Q: Which surface of the target does the binder cover?

A: The target is an ArsR family transcriptional regulator. The binder, a nanobody, lies across its beta strands and reaches the helices and loops beside them. All structures and binding outcomes here come from computation, not measurement.

Q: The target sequence is: MVDTFDALAHPARRALLDELRMGPRPAGELGASLDISREAVSKHLRLMAESGLLIVETQGRQRIYAINPDALAAVDTWLVPYRASWDQHLDALETEVARGRRDTDRLSSNRHPFSKGA

The starting nanobody is: EVQLLESGGGLVQAGDSLRLSCAASGRTSTISGMGWFRQAPGKEREFVAAISRLWGRTYYADSVKGRFTISRDNAKNTVYLQMNSLKPEDTAIYYCAAVVPFNPDRVSDPDEWDYWGQGTQVTVSS

Backbone model:
């Protein structure tokens, strides 16, 4: 059984996913820009549907594929703890950089604290 | 591996309403259509209604059109069959079914459906 991460690992399947960002497409309209056979495109699409990454429906002689938003939500959920930790680390670094810049400016302003008037 | 569990069957009088539910569990992300079939004693399993996941389109057997309504709750992976104006002829075991891929041209063929529930009995007395 192929899972969503396995389905996303192949560059051709990520390209097919990109083509589906704007909505459902018939299989025959997909993968024209890829340097692989139509048979290989069809095999990728079937694998992506078997993983749950895509929804497939037959309309007449055509197979229509669309992104399964539930599958992408699972990937988003998996990423949440990594992104949250990353954002916290970047926010902390940005704060330290701003704090250091202010301290440097204060030291420069105070470099000659006794040179007044005269 | 998809499991389907029907509920809501029972004994009612002609003219009554009844609502069936079908909860899907397991690898539900692959399902592209769900529907209902029914089987009366001594008869073949007969299409009742279906709903596609991609478009949300609904399909009905002529014998139930206007009386039954299929709907889907995406958040719960649950499909409902609202049965109004029930007749004794509606008496049957009602089966939930699921399919990959959904094909509206072949929706009435039981052999096109991949997963089936255990069935729930609906009995309509006169």
């Amino acid at each position: 059984m192929v899972d969503t991460f396995d389905a996303l690992a192949h560059p051709a399947r990520r390209a097919l996913l990109d083509e589906l960002r704007m909505g459902p497409r018939p299989a025959g309209e997909l993968g024209a820009s890829l340097d692989i056979s139509r048979e290989a495109v069809s095999k990728h699409l079937r694998l992506m549907a078997e993983s749950g990454l895509l929804i497939v429906e037959t309309q007449g002689r055509q197979r229509i594929y669309a992104i399964n938003p539930d599958a992408l939500a699972a990937v988003d959920t998996w990423l949440v703890p990594y992104r949250a930790s990353w954002d916290q680390h970047l926010d902390a670094l940005e704060t330290e950089v701003a704090r250091g810049r202010r301290d440097t400016d204060r030291l420069s302003s105070n470099r000659h604290p006794f040179s007044k008037g005269a | 591996e998809v499991q389907l569990l029907e509920s809501g069957g029972g004994l009612v009088q002609a003219g009554d309403s009844l609502r069936l539910s079908c909860a899907a569990s397991g690898r539900t992300s692959t399902i592209s259509g769900m529907g209902w079939f029914r089987q009366a004693p001594g008869k073949e399993r007969e299409f009742v209604a279906a709903i596609s996941r991609l478009w949300g389109r609904t399909y009905y057997a002529d014998s139930v059109k206007g009386r039954f309504t299929i709907s889907r709750d995406n958040a719960k992976n649950t499909v409902y069959l609202q049965m109004n104006s029930l007749k004794p002829e509606d008496t049957a075991i009602y089966y939930c079914a699921a399919v990959v891929p959904f094909n509206p041209d072949r929706v009435s063929d039981p052999d096109e459906w991949d997963y089936w529930g255990q069935g729930t009995q609906v009995t309509v007395s006169s």

Numbering each chain sequentially, without an antibody scheme, what touches what?

A: In the binder's CDR1, R27 rests on target M1 and hydrogen bonds to the E50 backbone, the S29 backbone bonds to target N68, and S32 bonds to the backbone of target V56. In CDR2, R53 meets target I55, N68 and D70, while L54 and W55 cover a patch around target P24 and I64. In CDR3, P101, F102 and N103 follow the target strand from V56 to T58.

Q: The first step is S52->F, in the binder's CDR2. What is the consequence for binding?

A: Greatly reduced predicted binding. S52 only grazes target E57, and with phenylalanine the nanobody has no reliable placement on the target. There is probably too little room for a ring, and serine stays.

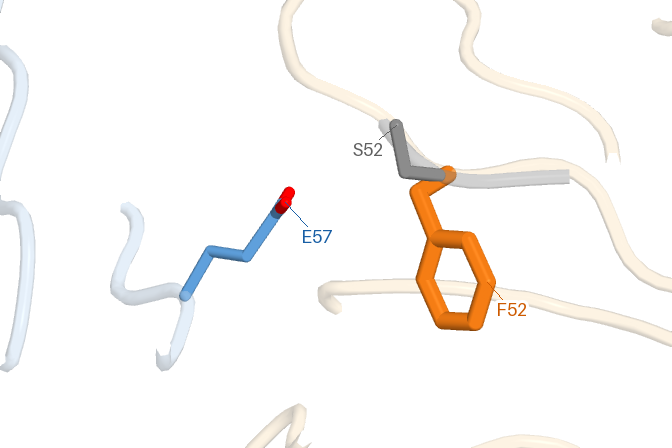
S52->F laid onto the earlier design's pose, with the old side chain gray, the new one orange and target E57 blue. Only one of the repeated predictions is pictured each time, with dashes for its possible hydrogen bonds; the description keeps to bonds found in a majority of the models.

Q: True or false: relative to the working design, D105->H in CDR3 would favor binding.

A: False; it is predicted to disfavor binding heavily. D105 just brushes target G60, yet the histidine variant yields no dependable complex. So faint a contact does not explain the loss, though the aspartate may support the loop's shape.

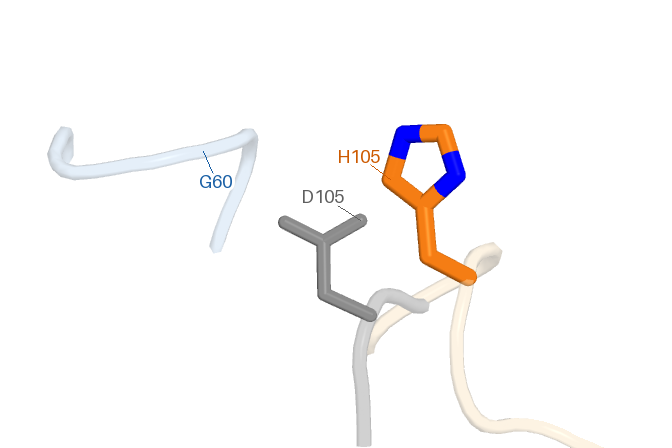
D105->H beside target G60.

Q: Rank S52->H against the working design: which binds more strongly?

A: The working design, by a wide predicted margin. The light touch on target E57 gives way to an uncertain binding position. Histidine is more polar than phenylalanine and fares similarly, which points to size as the problem.

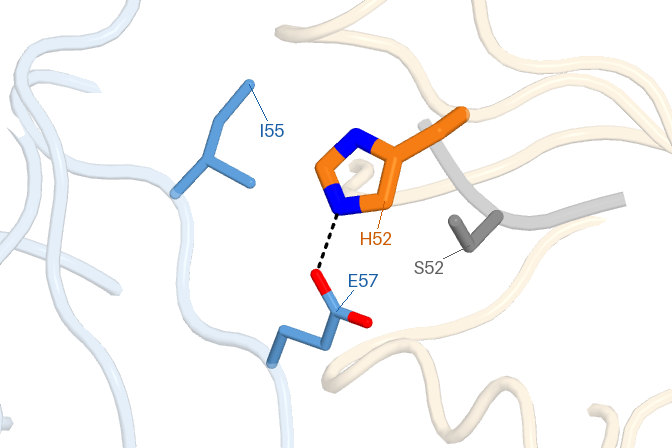
S52->H with target I55 and E57.

Q: Summarise what P104->T in CDR3 does to binding.

A: Computed binding is essentially unaltered. Proline skims target E57 and T58, whereas threonine sits against E57 and forms a backbone-to-backbone hydrogen bond with T58. Binder L54 also gains contact with target E57, and binder D105 bonds to the backbone of target G60. Losing proline's rigidity may offset these gains. The working design keeps P104.

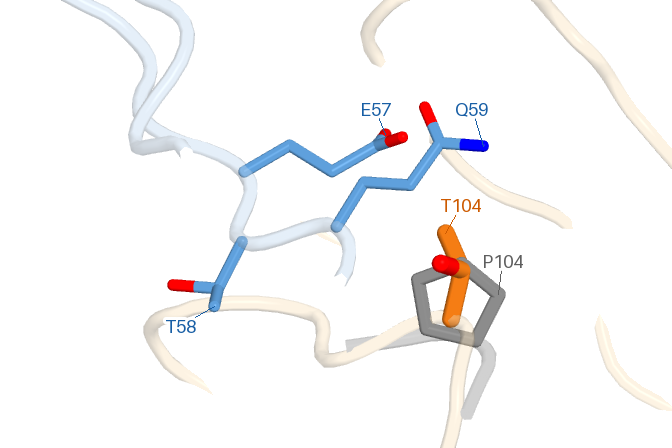
P104->T with target E57, T58 and Q59.

Q: True or false: T30->I in CDR1 would favor binding.

A: True, as predicted by the modelling, and I30 joins the working design. Both residues only lightly touch target A49, E50 and G52, at the end of a helix, so the contacts leave the gain unexplained. A somewhat larger, nonpolar branched side chain may suit the spot.

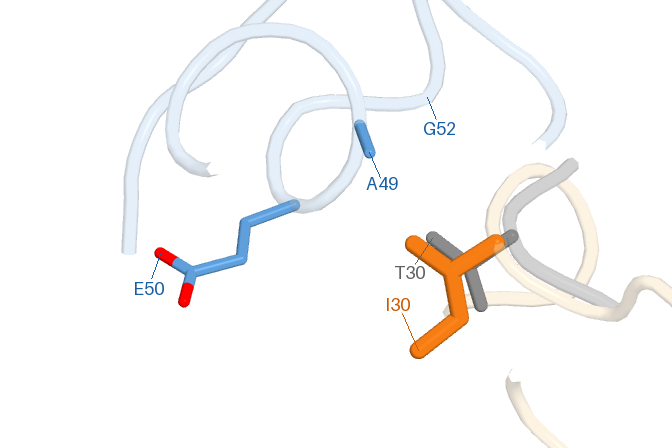
T30->I near target A49, E50 and G52.

Q: Which binds more strongly, N103->T in CDR3 or the working design?

A: The working design is expected to, so N103 stays. Asparagine and threonine both lie against target T58. No lost contact accounts for the drop, though threonine's branching close to the backbone may suit this loop less well.

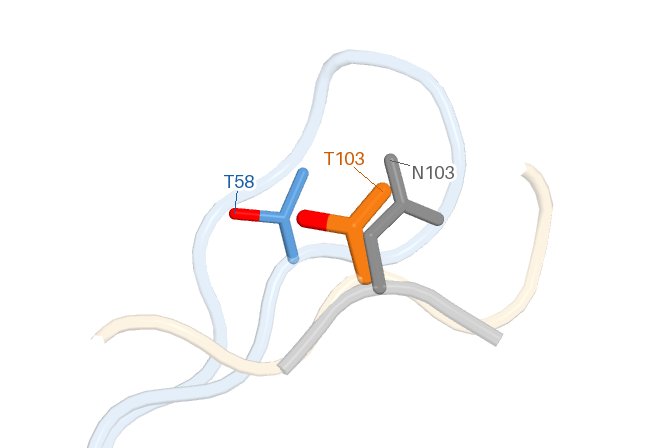
N103->T beside target T58.

Q: What follows for binding from I31->N in CDR1?

A: A large predicted reduction. I31 has no persistent contact with the target, yet with asparagine the complex cannot be placed with confidence. The isoleucine may be a hydrophobic support for CDR1, a role a polar amide would fill poorly.

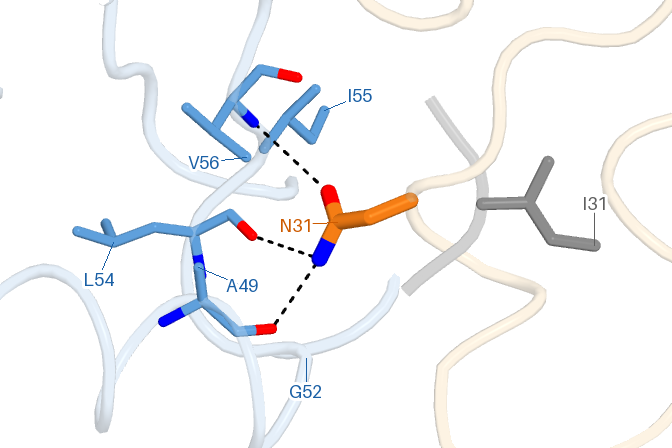
I31->N with target A49, G52, L54, I55 and V56.

Q: True or false: F102->R in CDR3 would favor binding.

A: False; modelled binding is far weaker. F102 lies against target E57, and its backbone hydrogen bonds to that of target T58. Arginine could in principle pair with the glutamate, but the variant finds no convincing position. The ring's packing seems to matter more than an opposite charge.

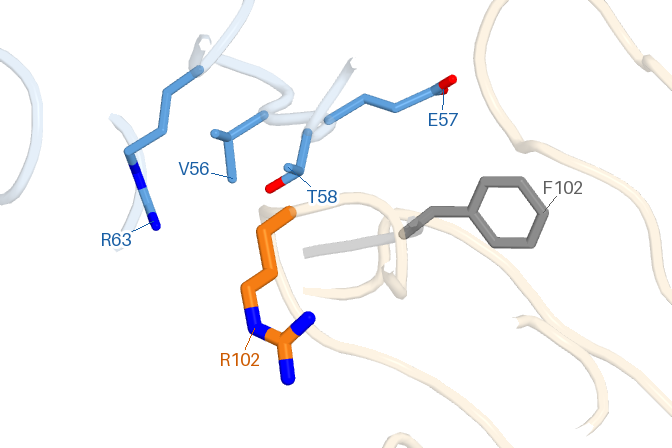
F102->R laid onto the earlier design's pose, with target V56, E57, T58 and R63.

Q: How does P101->T in CDR3 rank against the working design?

A: They look equivalent in the predictions, and P101 stays. Either residue rests on target V56. With threonine, binder S29 gains contact with target G52, and binder F102 adds a backbone hydrogen bond to the V56 backbone. As at position 104, extra contacts bring no clear advantage.

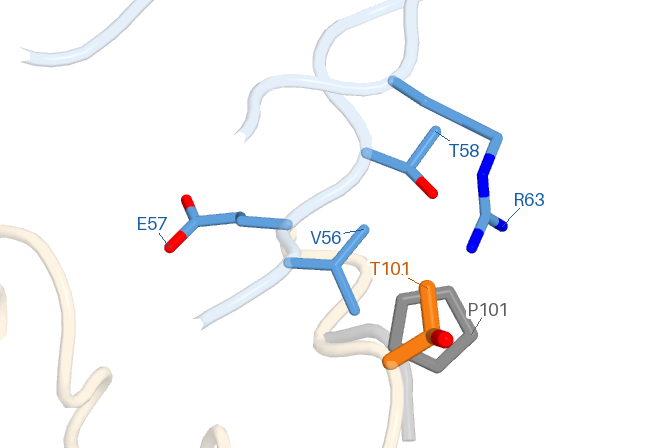
P101->T with target V56, E57, T58 and R63.

Q: The next step is S32->W in CDR1. Summarise its effect.

A: Sharply reduced computed binding. Serine hydrogen bonds to the backbone of target V56, while tryptophan leaves no trustworthy arrangement of the chains. A side chain that bulky probably cannot fit so close to the strand.

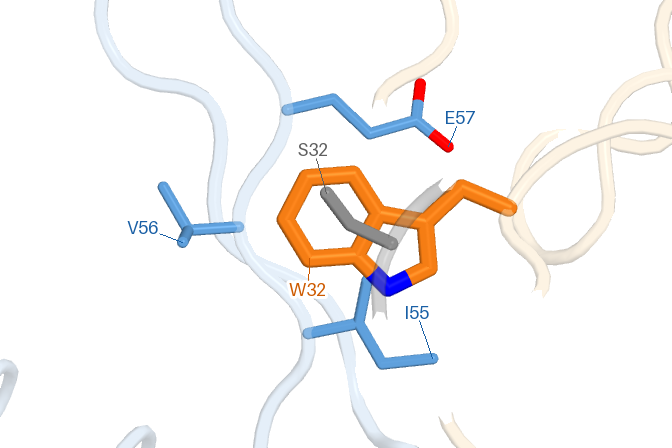
S32->W with target I55, V56 and E57.

Q: True or false: F102->I would favor binding.

A: False; it is expected to disfavor binding strongly. In place of the contacts with target E57 and T58, there is no well-defined complex. Since neither isoleucine nor arginine substitutes, the position seems to need the flat aromatic shape, beyond mere hydrophobicity or length.

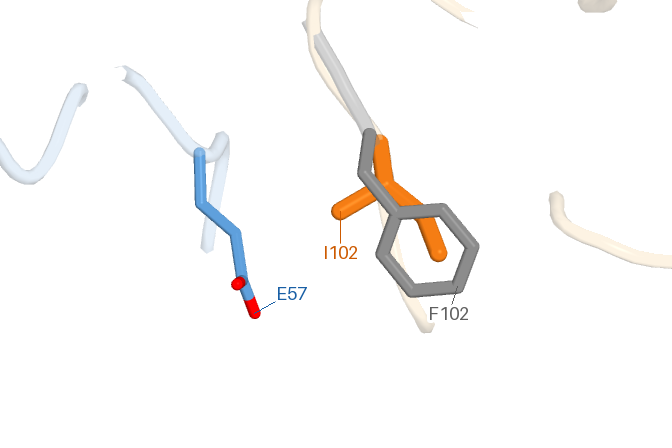
F102->I beside target E57.

Q: Rank N103->L against the working design.

A: The working design is predicted to bind far more strongly. Asparagine sits against target T58, whereas leucine, similar in size but nonpolar, leaves the binding position unresolved. Together with the threonine result, this suggests that both the amide's shape and its polarity count.

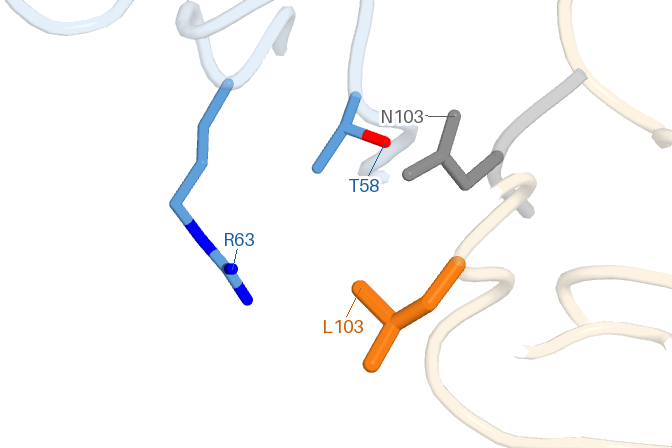
N103->L with target T58 and R63.

Q: What is the binding consequence of R57->S in the binder's CDR2?

A: Enhanced predicted binding, and the edit is carried forward. The arginine only grazes target Q59, and the serine makes no lasting target contact. However, binder S52 now hydrogen bonds to target E57. Removing the long side chain may let that neighboring pair settle together.

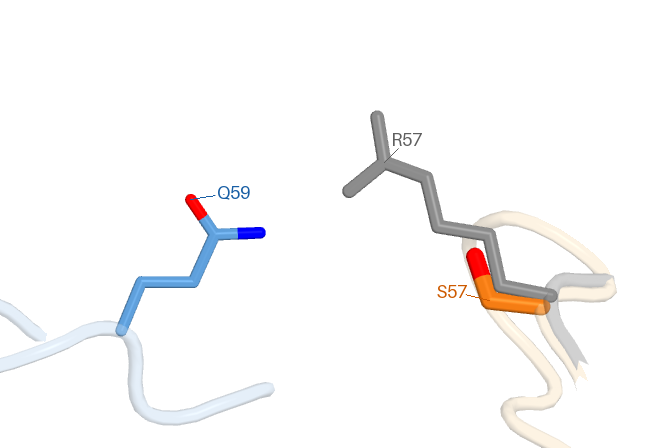
R57->S near target Q59.

Q: True or false: S32->G would favor binding.

A: False; computed binding is weaker. The hydrogen bond to the backbone of target V56 disappears, leaving only a faint touch. With tryptophan apparently too large and glycine lacking a hydroxyl, a small hydrogen-bonding side chain looks the best fit.

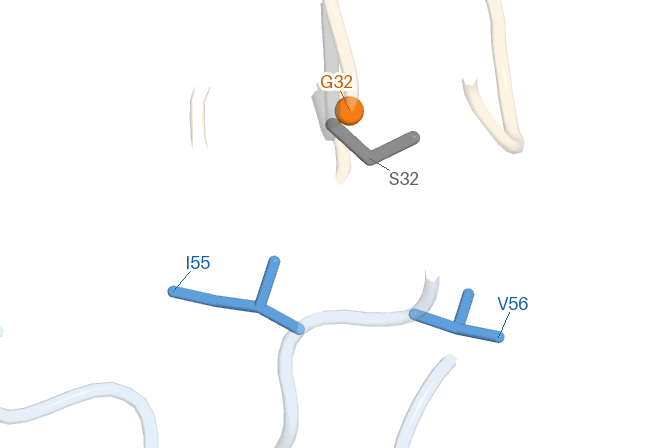
S32->G with target I55 and V56.

Q: Which is stronger, R53->G in CDR2 or the working design?

A: The working design, by a large modelled margin. R53 lies along target I55, hydrogen bonds to N68 and forms a salt bridge with D70. Glycine keeps none of this, so the loss plausibly reflects both the missing packing and the missing charge.

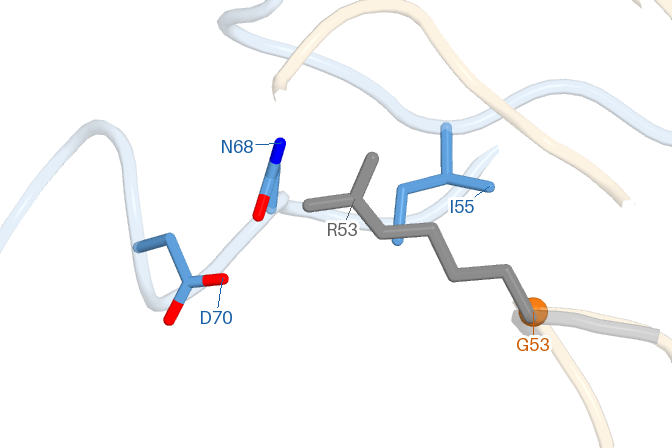
R53->G with target I55, N68 and D70.

Q: Summarise the effect of S29->L in CDR1.

A: Binding is predicted to improve, and L29 enters the working design. The backbone hydrogen bond to target N68 survives, and leucine adds packing against helical target residues D70 and A71. Binder R53 loses its own hydrogen bond to N68, but the newly covered surface appears to outweigh that.

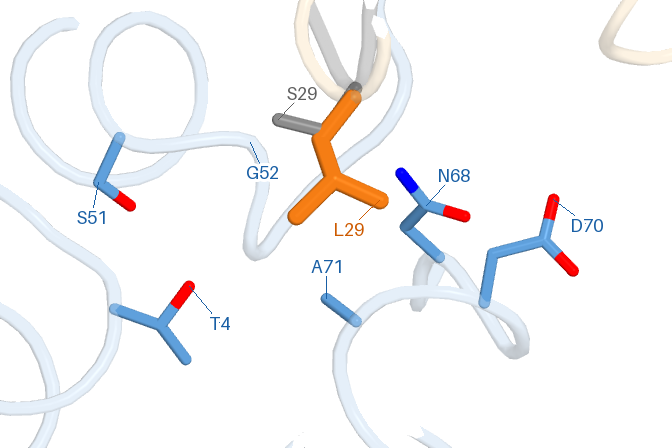
S29->L with target T4, S51, G52, N68, D70 and A71.

Q: True or false: I30->F would favor binding.

A: False; predicted binding falls, so I30 stays. Isoleucine brushes target A49, E50, S51 and G52, and phenylalanine does the same except for S51. That small difference explains little. Since isoleucine outranks both threonine and phenylalanine, a medium-sized aliphatic group may fit best.

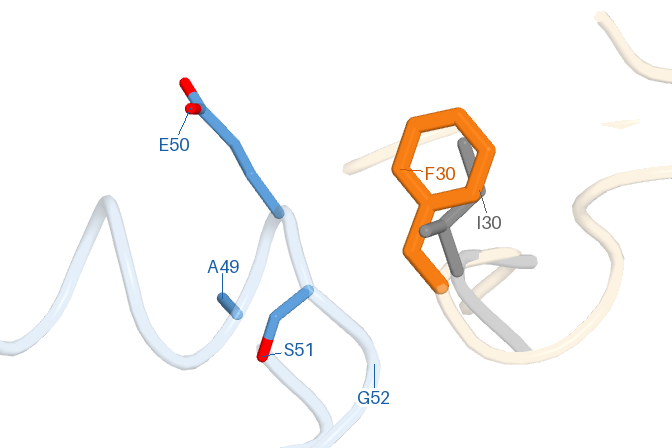
I30->F near target A49, E50, S51 and G52.

Q: Which design is best overall?

A: The one carrying S29->L, T30->I and R57->S. It is predicted to bind far better than the start, with moderate confidence in the modelled interface.

Its sequence is: EVQLLESGGGLVQAGDSLRLSCAASGRTLIISGMGWFRQAPGKEREFVAAISRLWGSTYYADSVKGRFTISRDNAKNTVYLQMNSLKPEDTAIYYCAAVVPFNPDRVSDPDEWDYWGQGTQVTVSS

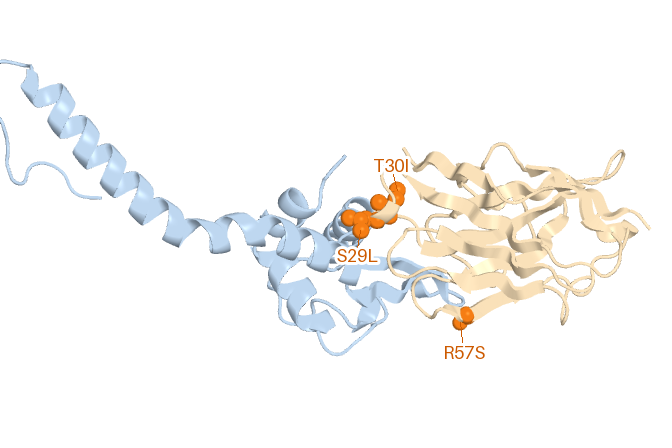
The whole final complex, with the target pale blue, the binder pale orange and the side chains that differ from the start as orange spheres.

Q: What does this target want from a binder?

A: The predictions favor a close fit along the target strand from V56 to T58. On the binder, that means small hydroxyl side chains at 32 and 52, hydrogen bonding to the target's V56 backbone and E57 respectively, with phenylalanine at 102 and asparagine at 103. Positions 101 and 104 each accept proline or threonine.

Around that strand, they favor arginine at binder 53 to pair with target D70, leucine at 29 against target D70 and A71, isoleucine at 30, and serine over arginine at 57. Binder R27, L54 and W55 also contribute contacts, though no step tests them.

The predictions argue against rings at binder 30, 32 or 52, against removing the side chains at 32 or 53, and against the replacements tried at 102 and 103. They also favor keeping binder I31 and D105, which show that a residue with little or no target contact is not necessarily free to change.